# Shaping a minibinder for a DUF3630 protein

The starting design is a helical minibinder of 92 residues, set against a DUF3630 domain-containing protein from Pseudomonadota.

Target sequence: MTSPVRFRVRPVFHGSDLLVEVLDDHRAADFPDVAAILQDALHSARVPHPDGLDDPTVALSQDRYFSYWTYDRGRYEIDDDIWALFVTASTDNASVVADIERALVSTGKFAKEDVDASA

Starting design: PSSEEIKEVIEKIVDYLVKKAEENKDNADKFLEIFKKVTDDEDLIKKLKKIFLKYVITNDEKLFRKQLKKLFEKLVKMEKVDLVLKILEAIQ

This is the structural model for those sequences.
């Protein structure tokens, strides 16, 4: 029996920006491919990370994989390391996060956990 | 602290660590000693060591600062602001 992957949408520390936090083991063998799911749903394209953090030598040195994406309504970053998988947006945050949430839920493979803080 | 205040804290920590790394390019243990005093998180210590060693090999201060900033920003996103503040306290 396969339960959906849990995720939260919540504010970043004392700010108004929201982030998407994946709660289950995103390094598991059968974990859904978040980048591909969002690419398909949003018709997004990968672009160079503005800080150069998608360089393979950075990824190897940190075991931390950044990817940066653009689509018609904005841009988002996928930040994947052993601690957490976050999807964030520095511009148009509320609308981009809402699009991401909708994309994940629509697959049937993800379930949003409720958070107590509509912060 | 406010989100603006924590950004200033991160910048202070990064500035200190650049200076510490320059003083200790031959000695990763010396660079890491302050962190070992404030946390038992082996993953954090390992990440810091790898960032430091990349800096030693490449001499790329701009990348070093970006990697450190992103590391501490991730701790904030993980709701570990208290650890970031502990690090600030330890370097002062």
């Amino acid at each position: 029996m396969t339960s959906p992957v849990r995720f939260r949408v919540r504010p970043v520390f004392h700010g108004s920006d929201l982030l998407v936090e994946v709660l289950d083991d995103h390094r598991a063998a059968d974990f859904p491919d978040v980048a591909a799911i969002l690419q398909d749903a949003l018709h997004s394209a990968r672009v160079p990370h503005p800080d150069g953090l998608d360089d393979p030598t950075v990824a190897l040195s940190q075991d931390r994989y950044f990817s940066y994406w653009t689509y018609d309504r904005g841009r988002y970053e996928i930040d994947d390391d052993i601690w957490a998988l976050f999807v964030t947006a520095s511009t148009d945050n509320a609308s981009v996060v809402a699009d991401i949430e909708r994309a994940l839920v629509s697959t049937g493979k993800f379930a949003k956990e409720d958070v107590d803080a509509s912060a | 602290p406010s989100s603006e205040e924590i950004k200033e804290v991160i910048e202070k920590i990064v500035d200190y660590l650049v200076k510490k790394a320059e003083e200790n390019k031959d000695n990763a243990d010396k660079f890491l000693e302050i962190f070992k005093k404030v946390t038992d998180d082996e993953d954090l210590i390992k990440k810091l060591k790898k960032i430091f060693l990349k800096y030693v090999i490449t001499n790329d201060e701009k990348l070093f600062r970006k990697q450190l900033k992103k590391l501490f920003e991730k701790l904030v996103k993980m709701e570990k602001v208290d650890l970031v503040l502990k690090i600030l306290e330890a370097i002062q």

The binder's fourth helix lies across the target's strands and neighbouring loops, meeting acidic E77, D79 and D81 and aromatic F66, W83 and F86. Its third helix also reaches W83, along with the target helix bearing T57 and Q62, while its first and fifth helices touch target F13.

All structures and changes in binding described here come from computation, with none measured in an experiment. Each round makes replacements in the incumbent, the best binder so far.

## Round 1

Problem: Binder L44 and K47, in helix 3, both rest against target W83, and K47 forms a salt bridge with target D81. What follows from L44M and K47M?

Solution: The modelled interaction gets weaker, so the incumbent stays. Both methionines touch W83 and binder D41 gains a hydrogen bond to it, but the salt bridge disappears. That loss is a plausible cause, though neither replacement is isolated.

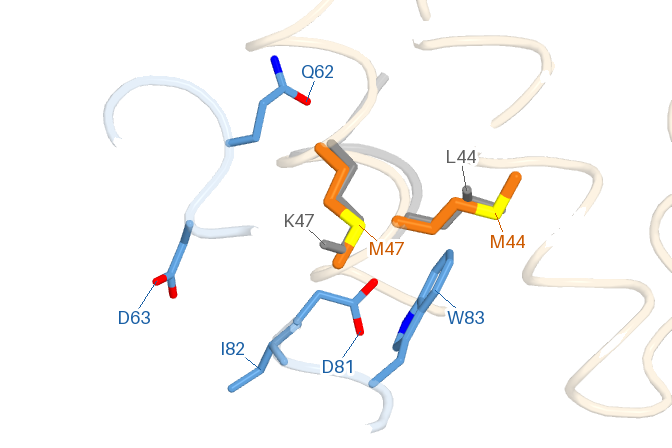
K47M and L44M near target D81, I82 and W83, with old side chains gray, new ones orange and target residues blue. Here and below, any dashes link polar atoms that lie close in one sampled model; the text goes by what most predictions agree on, which may be fewer bonds.

## Round 2

Problem: Binder S2, in the opening loop, grazes target F13, while L44 leans on target W83. How do S2D and L44Y fare?

Solution: The modelled interface deteriorates sharply, and the pair is dropped. No reliable pose emerges. Tyrosine may crowd W83, but the aspartate could also contribute.

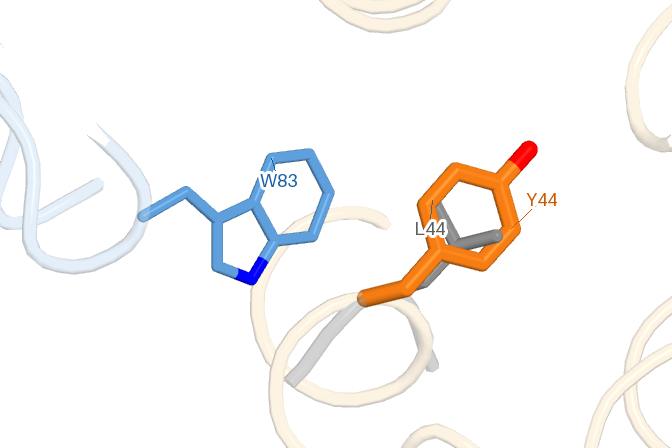
L44Y beside target W83.

## Round 3

Problem: Binder K74, in helix 4, forms salt bridges with target D79 and D81 and a hydrogen bond to the A84 backbone. What happens when K74R joins L44I, next to target W83?

Solution: The pair is predicted to diminish binding greatly and is discarded, its placement uncertain. Both replacements preserve chemical character, which suggests that shape matters at one or both sites.

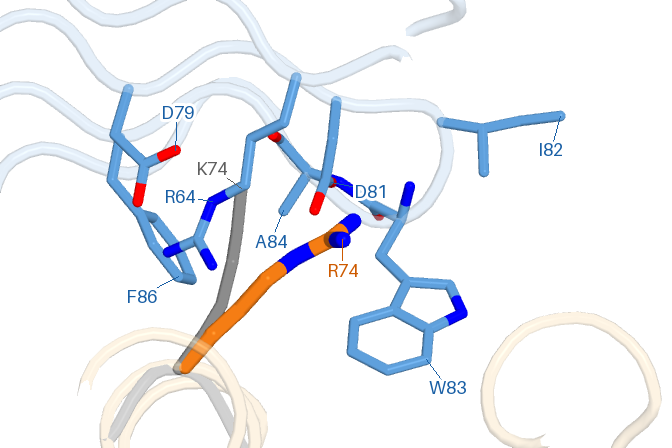
K74R laid onto the earlier design's pose, among target R64, D79, D81 and A84.

## Round 4

Problem: Binder I6, in helix 1, touches target F13, and K66, in helix 4, touches target D51. What do I6E and K66E do?

Solution: The modelled interaction gets much weaker, and neither is kept. Without a dependable pose, two explanations remain open: a charge suits F13 poorly, or the glutamate at position 66 repels D51.

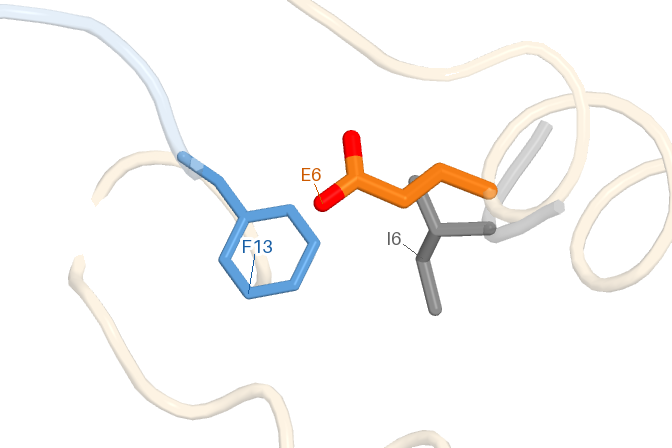
I6E overlaid on the earlier design's pose, beside target F13.

## Round 5

Problem: Binder K74 sits near the target's positive R64 as well as its negative D79 and D81. What does the charge reversal K74E bring?

Solution: The modelled interface deteriorates severely, and lysine stays. The variant cannot be placed with confidence. Repulsion from the aspartates probably outweighs any attraction to R64.

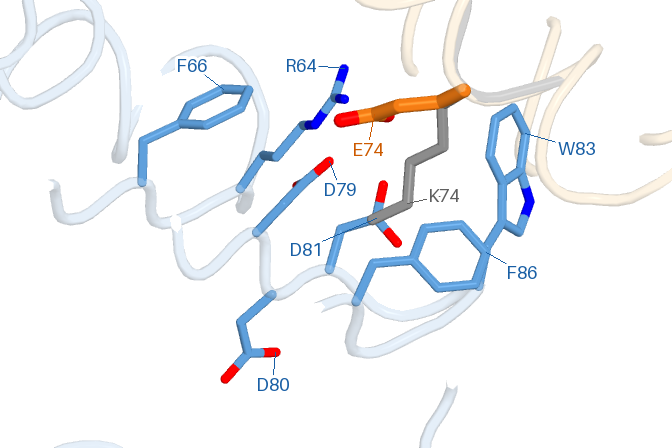
K74E laid onto the earlier design's pose, near target R64, D79 and D81.

## Round 6

Problem: Binder L44 offers a nonpolar surface to target W83. How does L44E alone perform?

Solution: It is predicted to diminish binding steeply and is set aside. No trustworthy pose results. The tryptophan likely favors a hydrophobic neighbour, and the earlier paired replacements hint that leucine's shape may matter too.

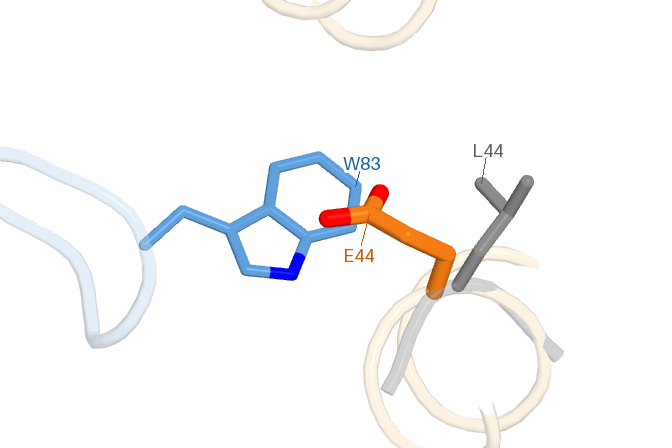
L44E overlaid on the earlier design's pose, beside target W83.

## Round 7

Problem: Besides its salt bridges, binder K74 lies against target W83, A84 and F86. What comes of the neutral replacement K74N?

Solution: The modelled interaction becomes far weaker, and the incumbent stands. The pose is unresolved, but asparagine presumably lacks both the reach and the charge to engage target D79 and D81.

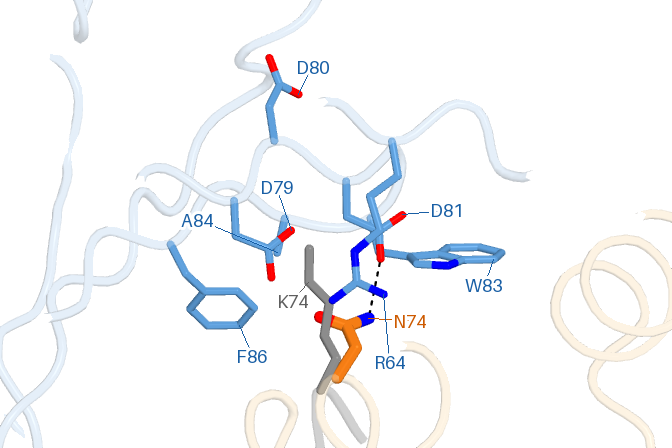
K74N among target D79, D81, W83, A84 and F86.

## Round 8

Problem: Binder K66 meets target D51, and K74 pairs with target D79 and D81. What is the effect of K66E with K74R?

Solution: The modelled interface deteriorates greatly, so both lysines remain. There is no reliable pose to inspect. Each replacement has appeared in another losing pair, but neither has yet been isolated.

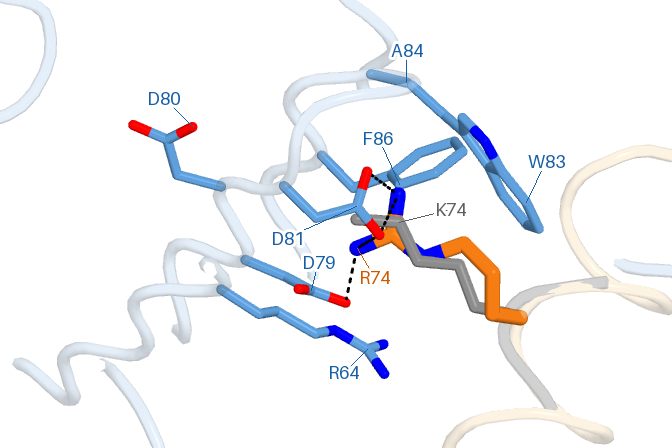
K74R near target R64, D79, D81 and F86.

## Round 9

Problem: Binder K47 lies along target W83 while pairing with target D81. How does an aromatic ring fare here, in K47Y?

Solution: The replacement is predicted to diminish binding and is dropped. Its contacts are uncertain. Tyrosine, like methionine earlier, lacks a positive charge, which points to the D81 salt bridge as worth keeping.

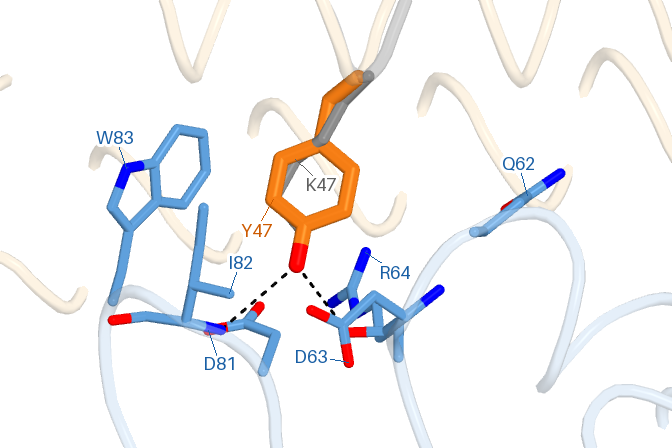
K47Y near target Q62, D81 and W83.

## Round 10

Problem: Binder M78, at the end of helix 4, nestles against target W83 and F86. What does M78A do?

Solution: The modelled interaction gets much weaker, and methionine stays. No convincing pose is found. Alanine probably leaves a gap where the long, flexible side chain fitted against the aromatic rings.

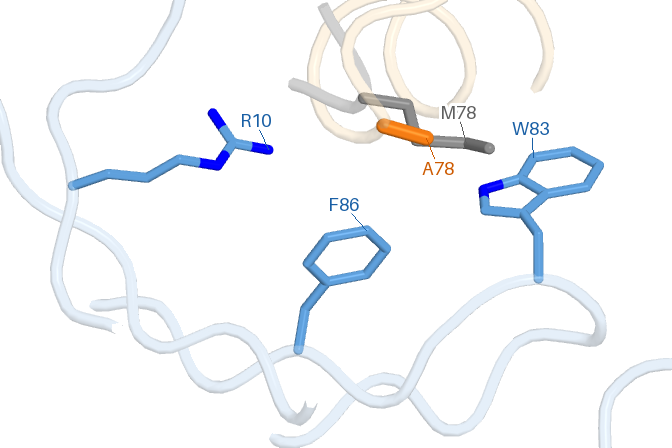
M78A beside target R10, W83 and F86.

## Round 11

Problem: Binder K7, in helix 1, has no lasting target contact, while Q67, in helix 4, brushes target L53, V58, S61 and Q62. What follows from K7E and Q67I?

Solution: The pair is predicted to boost binding greatly, and the variant becomes the incumbent. I67 settles against target Q62, which gains a backbone hydrogen bond with binder K50 and loses contact with binder I51. Isoleucine may suit this partly nonpolar patch, though its effect cannot be separated from that of K7E.

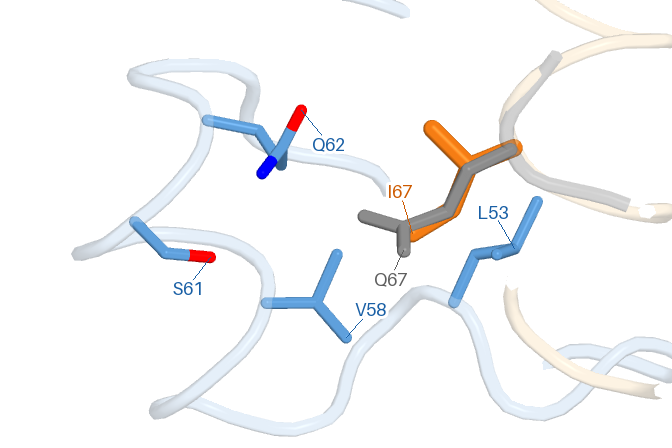
Q67I among target L53, V58, S61 and Q62.

## Round 12

Problem: Binder S3 skims target F13 and H14, K66 touches target D51 and hydrogen bonds to its backbone, and binder L88, in helix 5, makes no regular target contact. How do S3A, K66N and L88A fare?

Solution: The modelled interface improves, and all three carry forward. N66 preserves the D51 contacts, suggesting that they need no positive charge. Neither alanine steadily engages the target, while binder K54 now rests on target T57. These contacts do not clearly explain the gain.

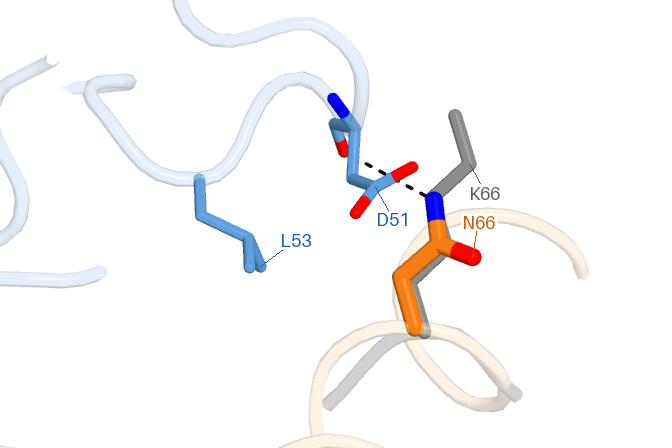
K66N beside target D51 and L53.

## Round 13

Problem: Binder A3, at the start of helix 1, has no persistent partner on the target. What does the longer side chain of A3R change?

Solution: Predicted binding is essentially unchanged, so alanine stays. R3 reaches target F13 and binder K54 adds contact with target V58, but these additions apparently contribute little.

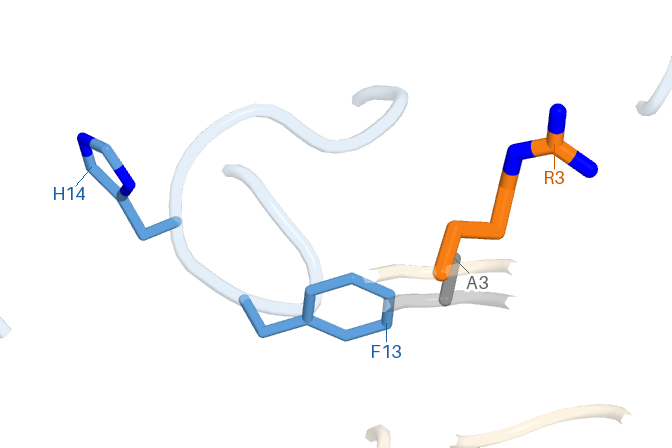
A3R near target F13 and H14.

## Round 14

Problem: In helix 4, binder L75 touches target W83 and binder V76 touches target F13. What happens with L75F and V76I?

Solution: The modelled interaction gets weaker, and the incumbent remains. Both positions keep their partners, and binder K47 and I51 gain contacts with target Q62. The larger side chains may fit less comfortably, but the contacts do not account for the decline.

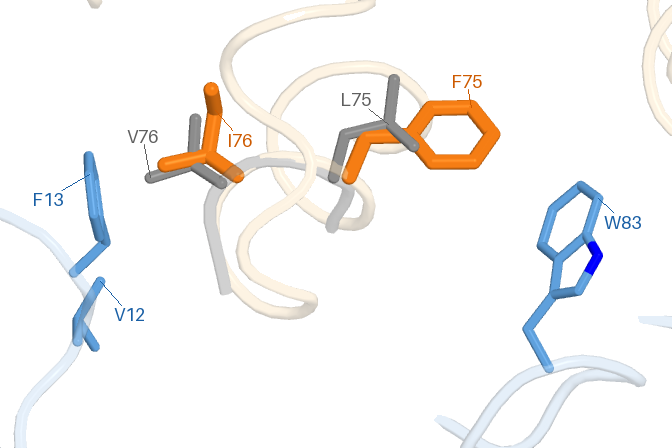
V76I and L75F near target V12, F13 and W83.

## Round 15

Problem: Binder K70, in helix 4, lies against target L53 and F66, with a salt bridge to E77 and a backbone hydrogen bond with R64. How does K70I perform?

Solution: The modelled interface deteriorates sharply, and lysine is retained. The variant has no dependable pose. Lysine offers both a nonpolar stem and a charged tip, and isoleucine can probably imitate only the stem.

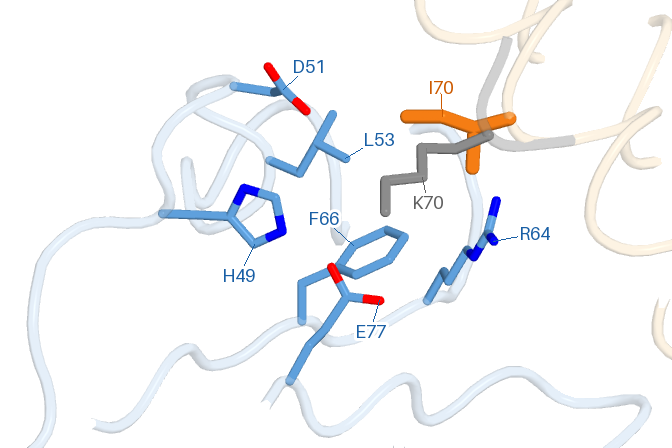
K70I among target L53, R64, F66 and E77.

## Round 16

Problem: Binder K54, in helix 3, touches and hydrogen bonds to target T57, while binder I67 now only grazes target L53, V58, Q62 and R64. What do K54R and I67A bring?

Solution: Together they are predicted to diminish binding heavily, and both are discarded. The placement is uncertain. Alanine may remove useful nonpolar bulk, or arginine may fit poorly beside the target helix.

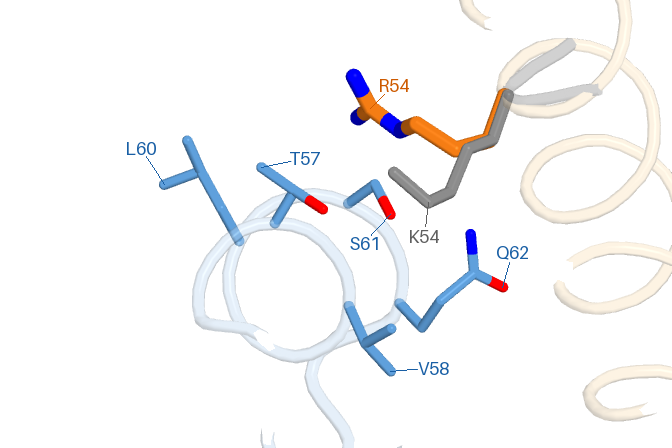
K54R laid onto the earlier design's pose, near target T57, V58 and S61.

## Round 17

Problem: Along helix 4, binder L63 meets target V58 and binder L75 meets target W83. What results from L63Y and L75A?

Solution: The modelled interaction becomes far weaker, so the leucines stay. With no reliable pose, crowding by tyrosine and lost cover over W83 are both plausible causes.

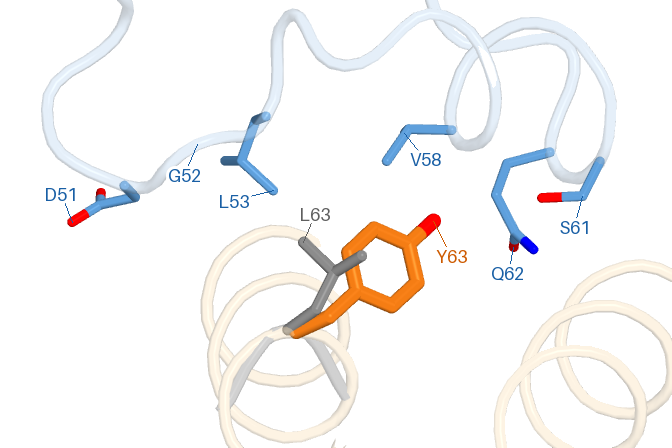
L63Y overlaid on the earlier design's pose, near target G52, L53 and V58.

## Round 18

Problem: Binder K54 rests against target T57 and donates a hydrogen bond to it. What is the effect of K54F?

Solution: The modelled interaction gets stronger, giving a new incumbent. F54 gives up the hydrogen bond and only brushes target T57, S61 and Q62, while binder L63 gains contact with target G52. A small shift in packing may help, but the ring's own contacts explain little.

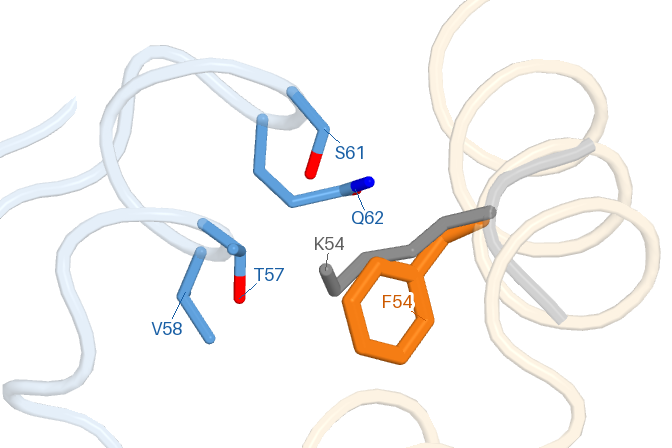
K54F beside target T57, V58, S61 and Q62.

## Round 19

Problem: Binder K74 still pairs with target D79 and D81 and bonds to the A84 backbone, close to R64. How does K74R fare by itself?

Solution: It is predicted to diminish binding greatly and is rejected. Arginine keeps the salt bridges and adds a hydrogen bond to the D79 backbone. Binder F54 and L63 gain contacts, while binder L75 loses target W83. The broader charged group may sit awkwardly near R64 and disturb nearby packing. Taken with K74E and K74N, this suggests that both charge and shape matter.

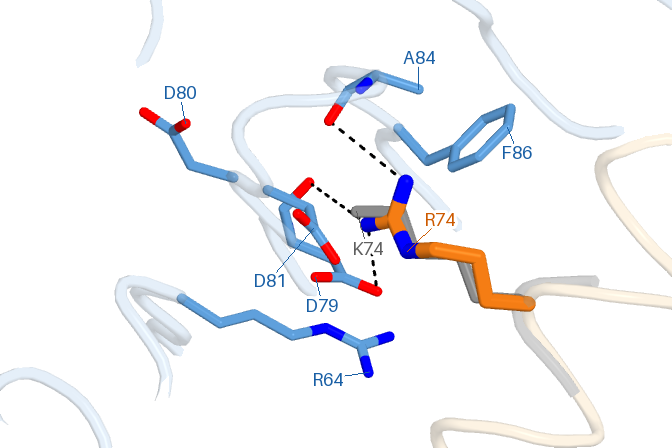
K74R among target R64, D79, D81, A84 and F86.

## What this target wants

The best design comes from round 18. It carries S3A, K7E, K54F, K66N, Q67I and L88A, and its confidently modelled interface is predicted to be much stronger than the starting one.

Final design: PSAEEIEEVIEKIVDYLVKKAEENKDNADKFLEIFKKVTDDEDLIKKLKKIFLFYVITNDEKLFRNILKKLFEKLVKMEKVDLVLKIAEAIQ

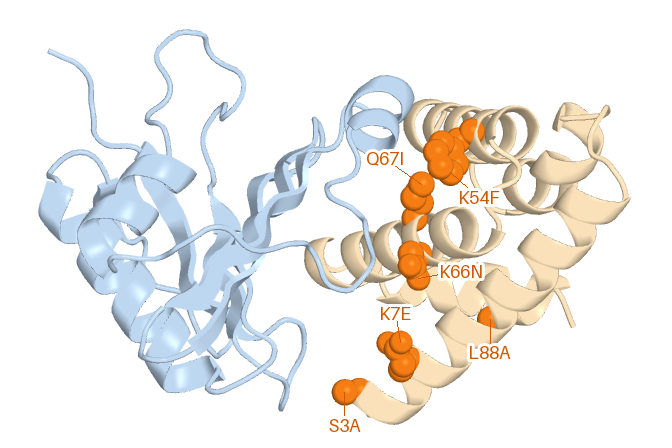
The final complex, with the target pale blue, the binder pale orange and side chains that differ from the start as orange spheres.

The predictions favor lysines facing the target's acidic strand: binder K74 at D79 and D81, binder K70 at E77, and binder K47 at D81. They disfavor removing these charges, and at position 74 even arginine.

They also favor nonpolar cover around target W83 from binder L44, L71, L75 and M78, although L71 is never varied. A negative charge at position 44 or a small side chain at 78 is predicted to be costly, and enlarging 75 and 76 together also loses ground. Binder I6 and V76 supply similar nonpolar contact to target F13.

The modelled room for change lies near the target's D51 loop and adjoining helix. There the predictions favor phenylalanine at binder position 54 and, less certainly because they arrive with other replacements, a neutral hydrogen bond donor at 66 and a branched nonpolar side chain at 67.